# Antibody variants against a Campylobacter XRE family regulator

A lysine stands on a loop between helices of the target, an XRE family transcriptional regulator from Campylobacter. Around it lie a glycine, an isoleucine and a helical face rich in alanine. The binder modelled against this site is an antibody Fv.

Target sequence: MPGINYKDVLKEQLKDEEFKKEYDTLKDEFDLLNGLLKARNEANLTQASLAAKMGIKQSAVARIESGKLDIKYSTILSYLNACGKKIAII

Starting design: VH: EVQLVQSGAEVKKPGASVKVSCKASGYTFTDSAMHWVRQAPGQGLEWIGYIFPADGETTYRRKFQGRVTMTADTSTSTVYMELSSLRSEDTAVYYCARLSTEDFVLDYWGQGTLVTVSS VL: DVQVTQSPSSLSASVGDRVTITCRSSQSHKDEDGNDTLSWYLHKPGKAPQLLIYEASTRASGVPDRFSGSGSGTDFTLTISSLQPEDFATYYCQQRDRPRLTFGQGTKVEIK

Modelled complex:
């Protein structure tokens, strides 16, 4: 592999207004997913016990955590509330 | 195999308290809620409430609020239901039952504990 | 609060009869997959209740084909297509209103 610095390539692509918009959208969605996973880990809940606490099937928790990006807002709130977390706007 | 084994029958006087135990085996105790259901003589099944053993969270049917306390001991995989200020109408068979996370049904039940309240 | 009403309260039947029991819930409750959260249990004196049907129409493991559930929303039916001697019991429907459970008052099926 040539010694290409990924950050240098990304920096050039982020100058394209359309590419930057797509990148920012994907990043926000992955940050949310990582926040959900962190919340469950900090609550010491398995997928099974989180599902039980939410009152949904374990497969639904697995689907939420698989990176599927079409999650209802109410589902995200229920997930975080079961983990003892709140959403903050910064 | 999943088993729920309850403590033995109890005879109590009005005003006393009773504590029924339910020991679970054959599954991950902290992954499922444990519910309590009773049946008084000549009556139907009556849901009392549940405990989630992983964090001790409870929800009780309103008519039992203030008289029932459920606890869980994860080290022994045992839940307890305590009913205080007993009355004759609390005479019943008390069941523990596991809530399945697959289908949200009471799929496994304890053998039942007869509590008799008489003067 | 959810209220659950069964009909009839009791019935007399003979072995081989078709038995129909209805259940009405005051509110419709569905899970995240759109399935009704209505279950049916069988209860005999001296024994723990036994799950028969869940999600309105799905038979639990080991439950004979003669038991079937139907309905959706607020109106549900348990049917026993050909009553057997071991089917004389009290039957309960149960509505889940997460996290609460509500049983119907029961339907006692007696030998004629």
């Amino acid at each position: 592999m040539p010694g290409i610095n990924y950050k240098d390539v990304l920096k050039e692509q982020l100058k394209d207004e359309e590419f930057k918009k797509e990148y920012d959208t994907l990043k926000d969605e992955f940050d949310l997913l990582n926040g959900l996973l962190k919340a469950r880990n900090e609550a010491n809940l398995t997928q099974a016990s989180l599902a039980a606490k939410m009152g949904i099937k374990q497969s639904a928790v697995a689907r939420i955590e698989s990176g599927k990006l079409d999650i209802k807002y109410s589902t995200i709130l229920s997930y975080l509330n079961a983990c003892g977390k709140k959403i903050a706007i910064i | 195999e999943v088993q729920l084994v309850q403590s033995g029958a109890e005879v109590k006087k009005p005003g006393a308290s009773v504590k029924v135990s339910c020991k679970a085996s054959g599954y991950t105790f902290t992954d499922s809620a444990m519910h309590w259901v009773r049946q008084a003589p000549g009556q139907g099944l009556e849901w009392i409430g549940y405990i989630f053993p992983a964090d001790g969270e409870t929800t009780y049917r309103r008519k039992f609020q203030g008289r029932v306390t459920m606890t869980a001991d994860t080290s022994t995989s045992t839940v307890y239901m305590e009913l205080s200020s007993l009355r004759s109408e609390d005479t019943a068979v008390y069941y523990c039952a596991r809530l399945s996370t697959e289908d949200f049904v009471l799929d496994y039940w304890g053998q039942g504990t007869l509590v008799t309240v008489s003067s | 609060d959810v209220q659950v009403t069964q009909s009839p309260s009791s019935l007399s039947a003979s072995v081989g009869d078709r038995v129909t029991i209805t259940c009405r819930s005051s509110q419709s409750h569905k899970d995240e997959d759109g399935n009704d959260t209505l279950s049916w249990y069988l209860h005999k004196p001296g024994k723990a209740p036994q799950l028969l049907i869940y999600e309105a129409s799905t038979r639990a493991s080991g439950v004979p084909d003669r038991f079937s559930g139907s309905g959706s929303g607020t109106d549900f039916t348990l049917t026993i297509s050909s009553l057997q001697p071991e089917d004389f019991a009290t039957y309960y429907c149960q509505q889940r209103d997460r996290p609460r459970l509500t049983f119907g008052q029961g339907t006692k099926v007696e030998i004629k």

Structures and changes in binding alike are computed here, and none has been measured. Binder residues carry H: for the heavy chain or L: for the light chain, while target residues, such as that lysine, K57, have no prefix. Numbering runs sequentially along each chain and follows no antibody scheme.

## 1. H:F104Y

How does H:F104Y rate as a change to binding? Neutral, by prediction. In CDR-H3, H:F104 rests against the target loop of G55, I56 and K57. Tyrosine keeps the ring and adds a hydroxyl, but it cannot be placed reliably, so what the hydroxyl does is unknown. The starting design remains the current lead.

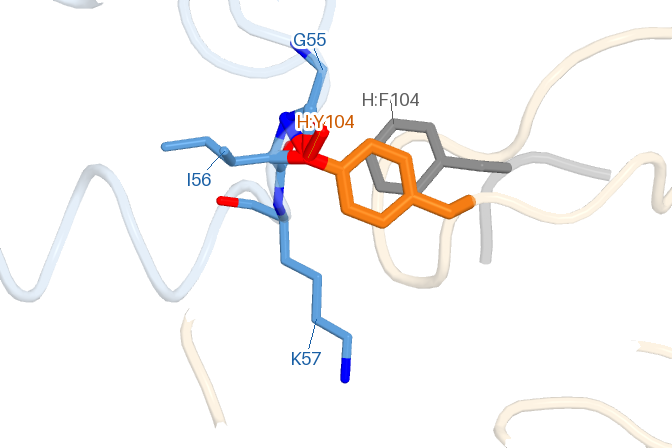
H:F104Y is shown with the old side chain in gray, the new one in orange, and target residues G55, I56 and K57 in blue. Only one of the repeated predictions is pictured each time, with dashes for its possible hydrogen bonds; the discussion ignores those that don't recur across predictions.

## 2. H:D31V

Does H:D31V weaken or strengthen the grip on the target? Neither; the predicted grip is essentially unchanged. In this design H:D31, in CDR-H1, only grazes T46, A48, S49 and A52, and valine just brushes A52. Such a loose contact probably leaves little to lose. The change is not kept.

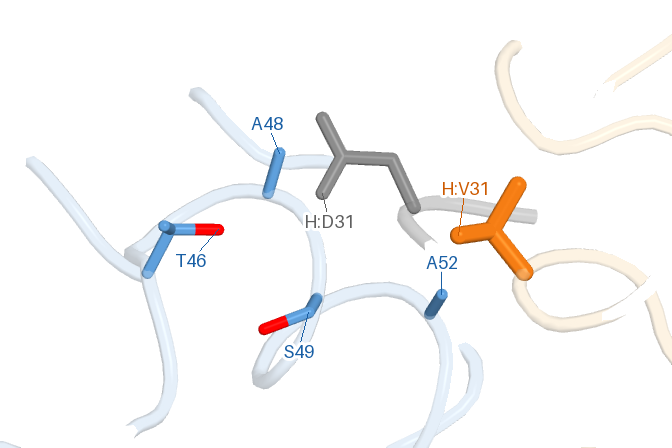
H:D31V is shown beside target residues T46, A48, S49 and A52.

## 3. L:E32L

Might the L:E32L mutant bind more poorly? Yes, poorer binding is expected. L:E32, in CDR-L1, lies against I56 and A60. Leucine might seem a natural partner for these nonpolar residues, yet it has no dependable modelled position. Glutamate may fit because its carbon stem can pack while its charged tip stays near water and K57.

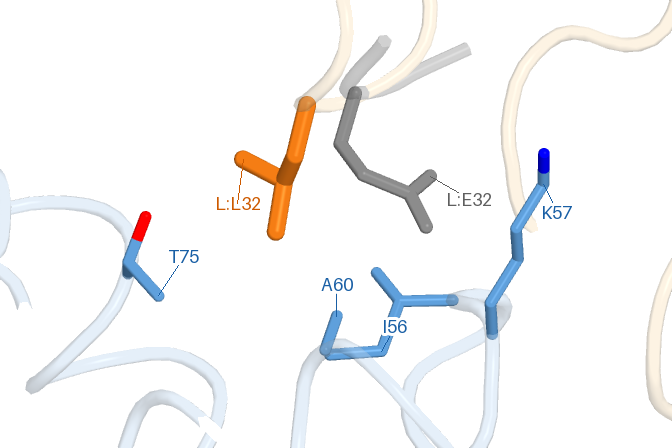
L:E32L is shown with target residues I56, K57, A60 and T75.

## 4. L:E32Y

Does binding get worse or better with L:E32Y? Worse, the prediction says. Tyrosine offers a polar tip, but on a bulky, uncharged ring. Its placement is uncertain, so it is only an inference that the ring cannot reproduce the fit of glutamate along I56 and A60.

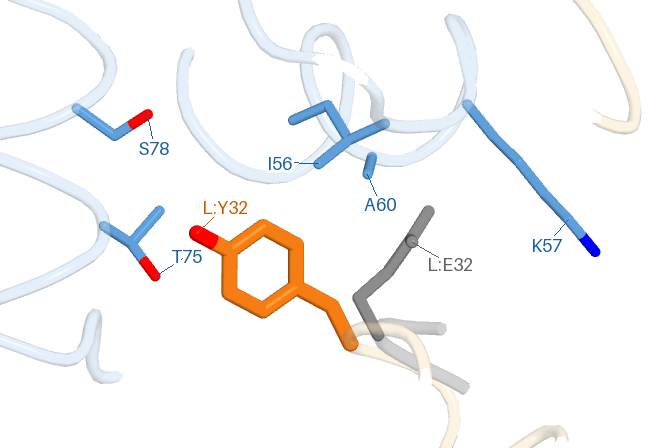
L:E32Y appears among target residues I56, K57, A60, T75 and S78.

## 5. L:E32I

How should L:E32I be rated for binding? Most likely harmful, as modelled. Isoleucine removes the charge and branches close to the backbone, and no trustworthy arrangement emerges for it. Together with leucine, it suggests that a more hydrophobic side chain is no substitute for glutamate beside I56 and A60.

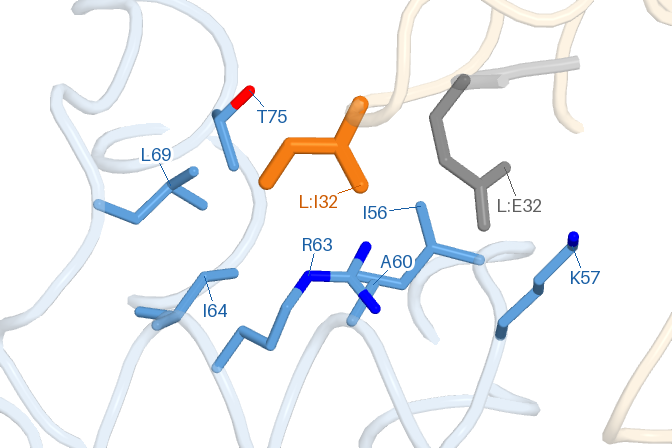
L:E32I is drawn with target residues including I56, K57, A60 and R63.

## 6. L:E32R

Would L:E32R loosen or tighten the binder's hold? It is predicted to loosen it. Arginine has a flexible stem, as glutamate does, but the opposite charge. Repulsion from nearby K57 and R63 is plausible, although the structure is too uncertain to show it. The current lead keeps L:E32.

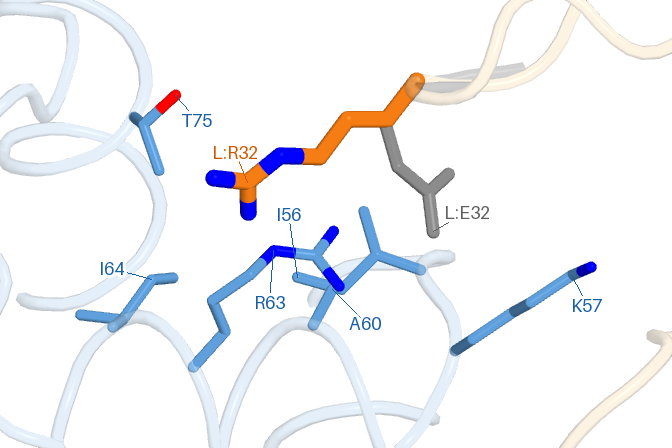
L:E32R is shown near target residues I56, K57, A60 and R63.

## 7. L:D31I

Should poorer binding be expected from L:D31I? Yes, that is the prediction. L:D31 forms a salt bridge with K57, as do its CDR-L1 neighbor L:D33 and L:E55 of CDR-L2. The mutant's contacts are unresolved, but isoleucine cannot pair with a charge, which probably accounts for the loss. The aspartate stays.

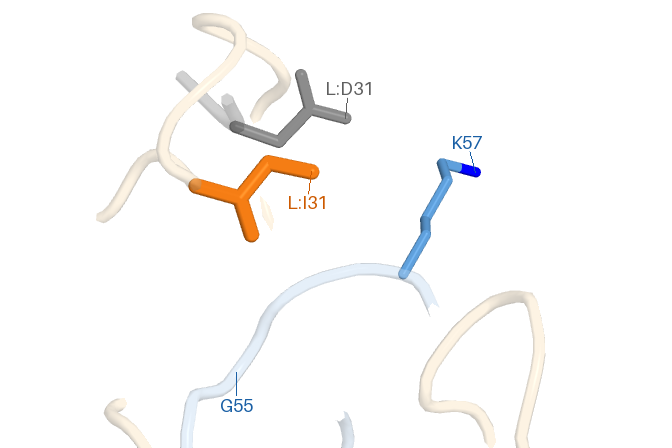
L:D31I appears beside target residues G55 and K57.

## 8. H:F104M

Is binding better or worse with H:F104M? Far better, by prediction. Methionine covers the same residues as phenylalanine: G55, I56 and K57. Elsewhere, H:T101 gains a backbone-to-backbone hydrogen bond with Q58, while L:R98 loses its bond to the backbone of M54.

A slender, flexible side chain may follow the target loop more closely than the rigid ring of phenylalanine or tyrosine, letting CDR-H3 settle against Q58. This mutant becomes the current lead.

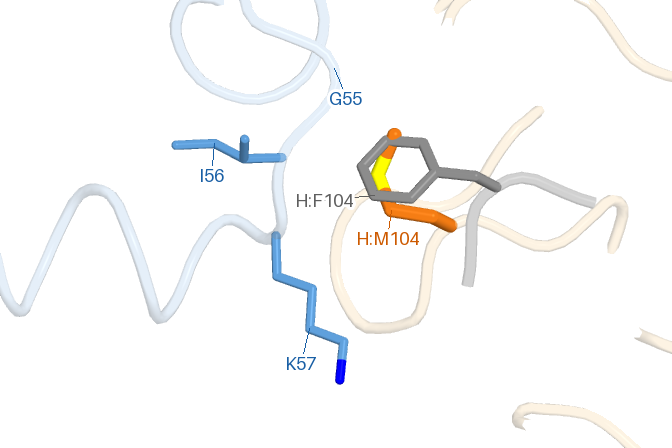
H:F104M is shown against target residues G55, I56 and K57.

## 9. H:T101S

What is the verdict on H:T101S? Its computed effect on binding is neutral. H:T101, in CDR-H3, packs against A51 and A52 and hydrogen-bonds to Q58, both between backbones and through a side chain. Serine retains only the backbone link. That link may therefore matter more than the packing that threonine adds. The current lead keeps threonine.

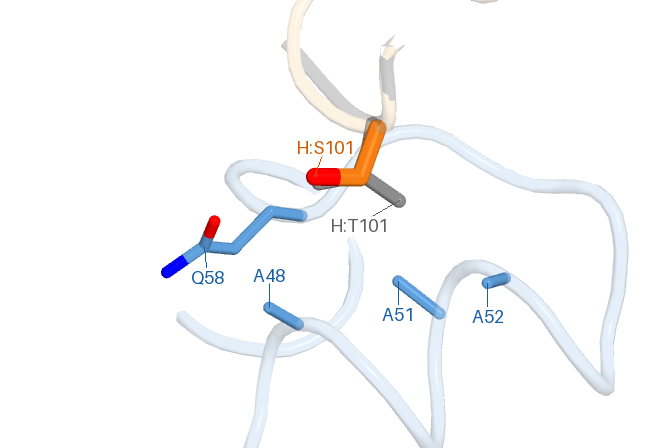
H:T101S is drawn with target residues A48, A51, A52 and Q58.

## 10. H:T101D

Does H:T101D strengthen or weaken the grip? It weakens the predicted grip greatly and is set aside. Aspartate finds no reliable position where threonine meets A51, A52 and Q58. Burying a carboxylate against alanines would strip away its water without supplying a countercharge, a likely cost that uncharged threonine and serine avoid.

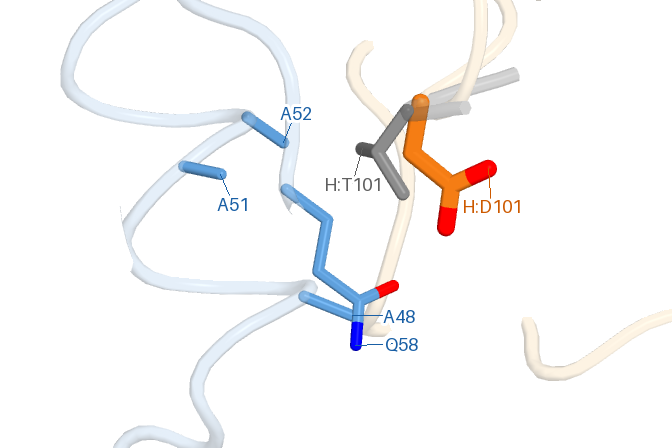
H:T101D is shown with target residues A48, A51, A52 and Q58.

## 11. H:D31T

Might H:D31T make for a poorer binder? Yes, weaker binding is expected. In the current lead, H:D31 hydrogen-bonds to T46 and rests on A48. Threonine merely skims A48, S49 and A52, and a regained bond from L:R98 to the M54 backbone does not appear to compensate.

Valine's neutral result belongs to the starting design, where the aspartate is hardly engaged. Now there seems to be a useful bond to lose, and H:D31 stays.

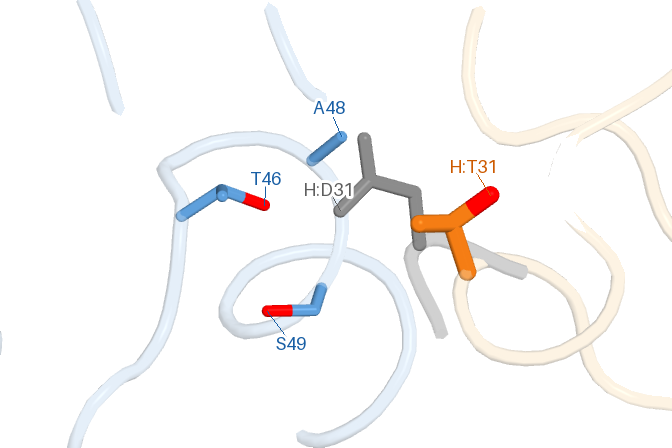
H:D31T appears beside target residues T46, A48 and S49.

## 12. H:T101Y

Does binding improve or decline with H:T101Y? It is predicted to decline sharply. The mutant yields no credible bound arrangement. Since threonine and serine both fit, the space by A51 and A52 is probably too tight for a ring, which could push the backbone away from Q58. H:T101 is retained.

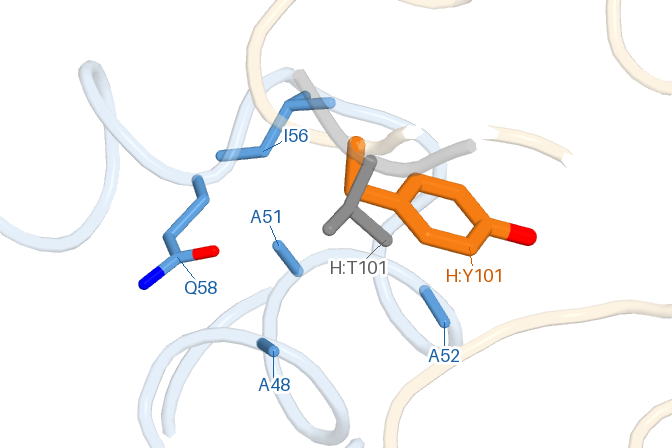
H:T101Y is drawn among target residues A48, A51, A52, I56 and Q58.

## 13. L:R96K

How does L:R96K rate for binding? Harmful, according to the prediction. L:R96, in CDR-L3, hydrogen-bonds to the backbone of G55, whereas lysine scarcely reaches that residue. Both are positive, so the difference likely lies in the longer reach and flat, hydrogen-donating head of arginine. The change is dropped.

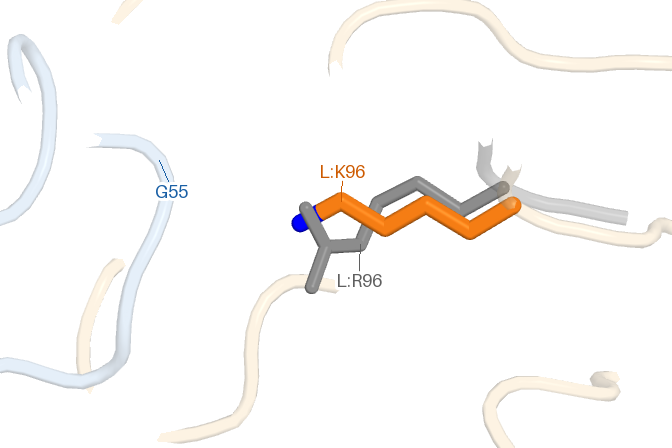
L:R96K is shown next to target residue G55.

## 14. H:A54H

Will H:A54H weaken or strengthen the hold on the target? It is expected to strengthen it. H:A54, in CDR-H2, makes no lasting contact. Histidine reaches the loop at the edge of the site, bonding to the backbone of N44 and leaning on L45. These contacts may contribute, though their appearance alone does not establish the cause of the gain. The mutant, which also carries H:F104M, becomes the current lead.

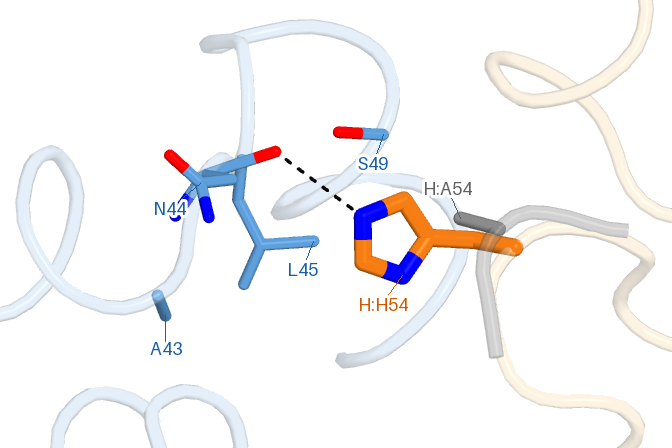
H:A54H appears with target residues A43, N44, L45 and S49.

## 15. H:D31Y

Could the H:D31Y mutant bind less well? Yes, much poorer binding is expected. Tyrosine lies against T46 and A48 but lacks the aspartate's hydrogen bond to T46, and H:T101 loses its packing on A51. The ring may both remove a polar contact and disturb CDR-H3, which would explain a larger penalty than threonine's. The current lead stands.

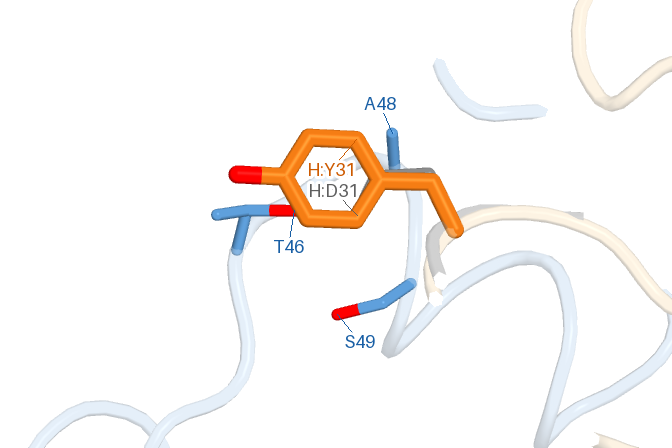
H:D31Y is shown beside target residues T46, A48 and S49.

## 16. L:E32V

Does L:E32V leave binding worse or better? Worse, as computed. In the current lead, L:E32 packs against I56 and A60 and also hydrogen-bonds to the K57 backbone. Valine makes only glancing contact with I56, A60, R63 and T75. Meanwhile L:D31 and L:D33 lose their salt bridges to K57, and L:R98 loses its bond to the G55 backbone.

Glutamate thus seems to hold CDR-L1 in position around K57, a role consistent with every replacement tried here. It is kept.

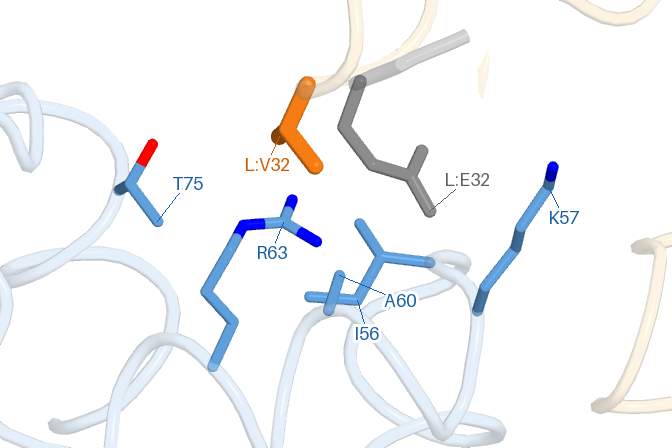
L:E32V is drawn with target residues I56, K57, A60, R63 and T75.

## 17. H:F52L

How should H:F52L be judged as a change to binding? Beneficial, by prediction. H:F52, in CDR-H2, lies across S49, A52 and K53, while leucine touches only A52 and K53. The contacts alone do not explain the gain, though a smaller aliphatic side chain may sit more easily on this helix. The mutant becomes the current lead.

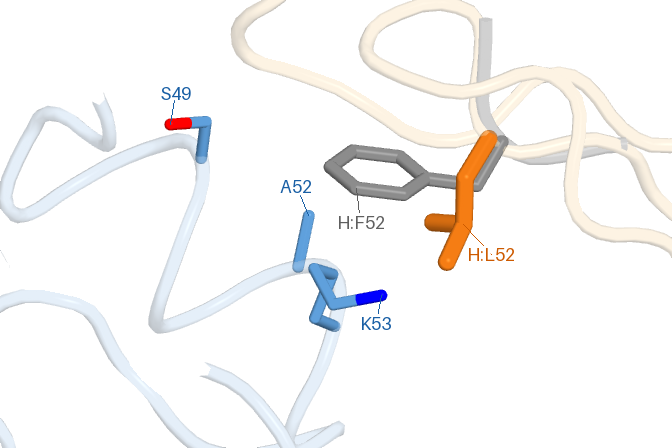
H:F52L is shown against target residues S49, A52 and K53.

## 18. H:H54G

Does H:H54G loosen or tighten the grip? Neither; the modelled grip is about the same. Glycine gives up the histidine's bond to the N44 backbone and its packing on L45, and forms no stable contact of its own. Those contacts therefore seem dispensable, at least with H:L52 present. Glycine's backbone freedom might compensate, but the contacts leave the result unexplained. The current lead keeps histidine.

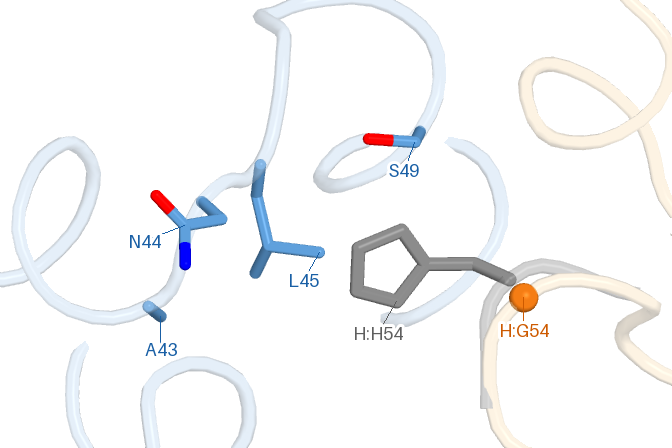
H:H54G appears with target residues A43, N44, L45 and S49.

## The best design and what the target wants

The best design of the series combines H:F104M, H:A54H and H:F52L, and it is predicted to bind far better than the start, with a confidently modelled interface.

Final design: VH: EVQLVQSGAEVKKPGASVKVSCKASGYTFTDSAMHWVRQAPGQGLEWIGYILPHDGETTYRRKFQGRVTMTADTSTSTVYMELSSLRSEDTAVYYCARLSTEDMVLDYWGQGTLVTVSS VL: DVQVTQSPSSLSASVGDRVTITCRSSQSHKDEDGNDTLSWYLHKPGKAPQLLIYEASTRASGVPDRFSGSGSGTDFTLTISSLQPEDFATYYCQQRDRPRLTFGQGTKVEIK

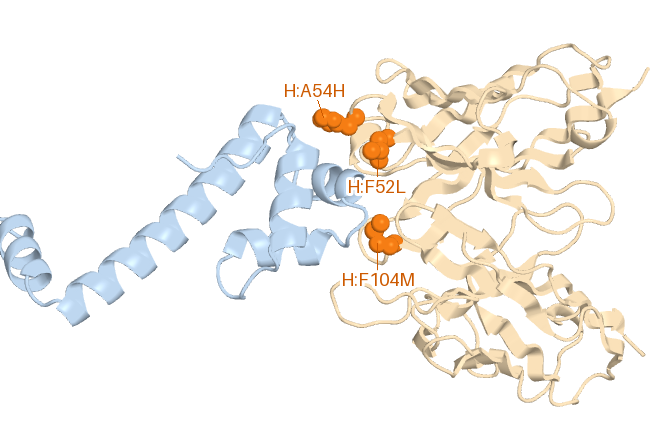
The whole final complex is shown with the target in pale blue, the binder in pale orange, and the side chains that differ from the start as orange spheres.

The predictions favor an acidic surround for K57. L:D31, L:D33 and L:E55 form salt bridges with it, L:D33 also pairs with R63, and L:E32 bonds to the K57 backbone while lying on I56 and A60. K53 likewise meets H:D55 and H:E57, although no mutant tests those pairings.

Along the loop from G55 to K57, they favor flexible methionine over an aromatic ring at H:104, and arginine over lysine at L:96. Along the alanine-rich helix, they favor leucine at H:52, a small uncharged threonine or serine at H:101 with its backbone bonded to Q58, and aspartate at H:31 once it engages T46. At H:54, histidine ranks above alanine, but glycine does about as well as histidine.

The changes to avoid, on these predictions, are replacing L:E32, removing the charge of L:D31, shortening L:R96 to lysine and, above all, putting aspartate or tyrosine at H:101 or tyrosine at H:31.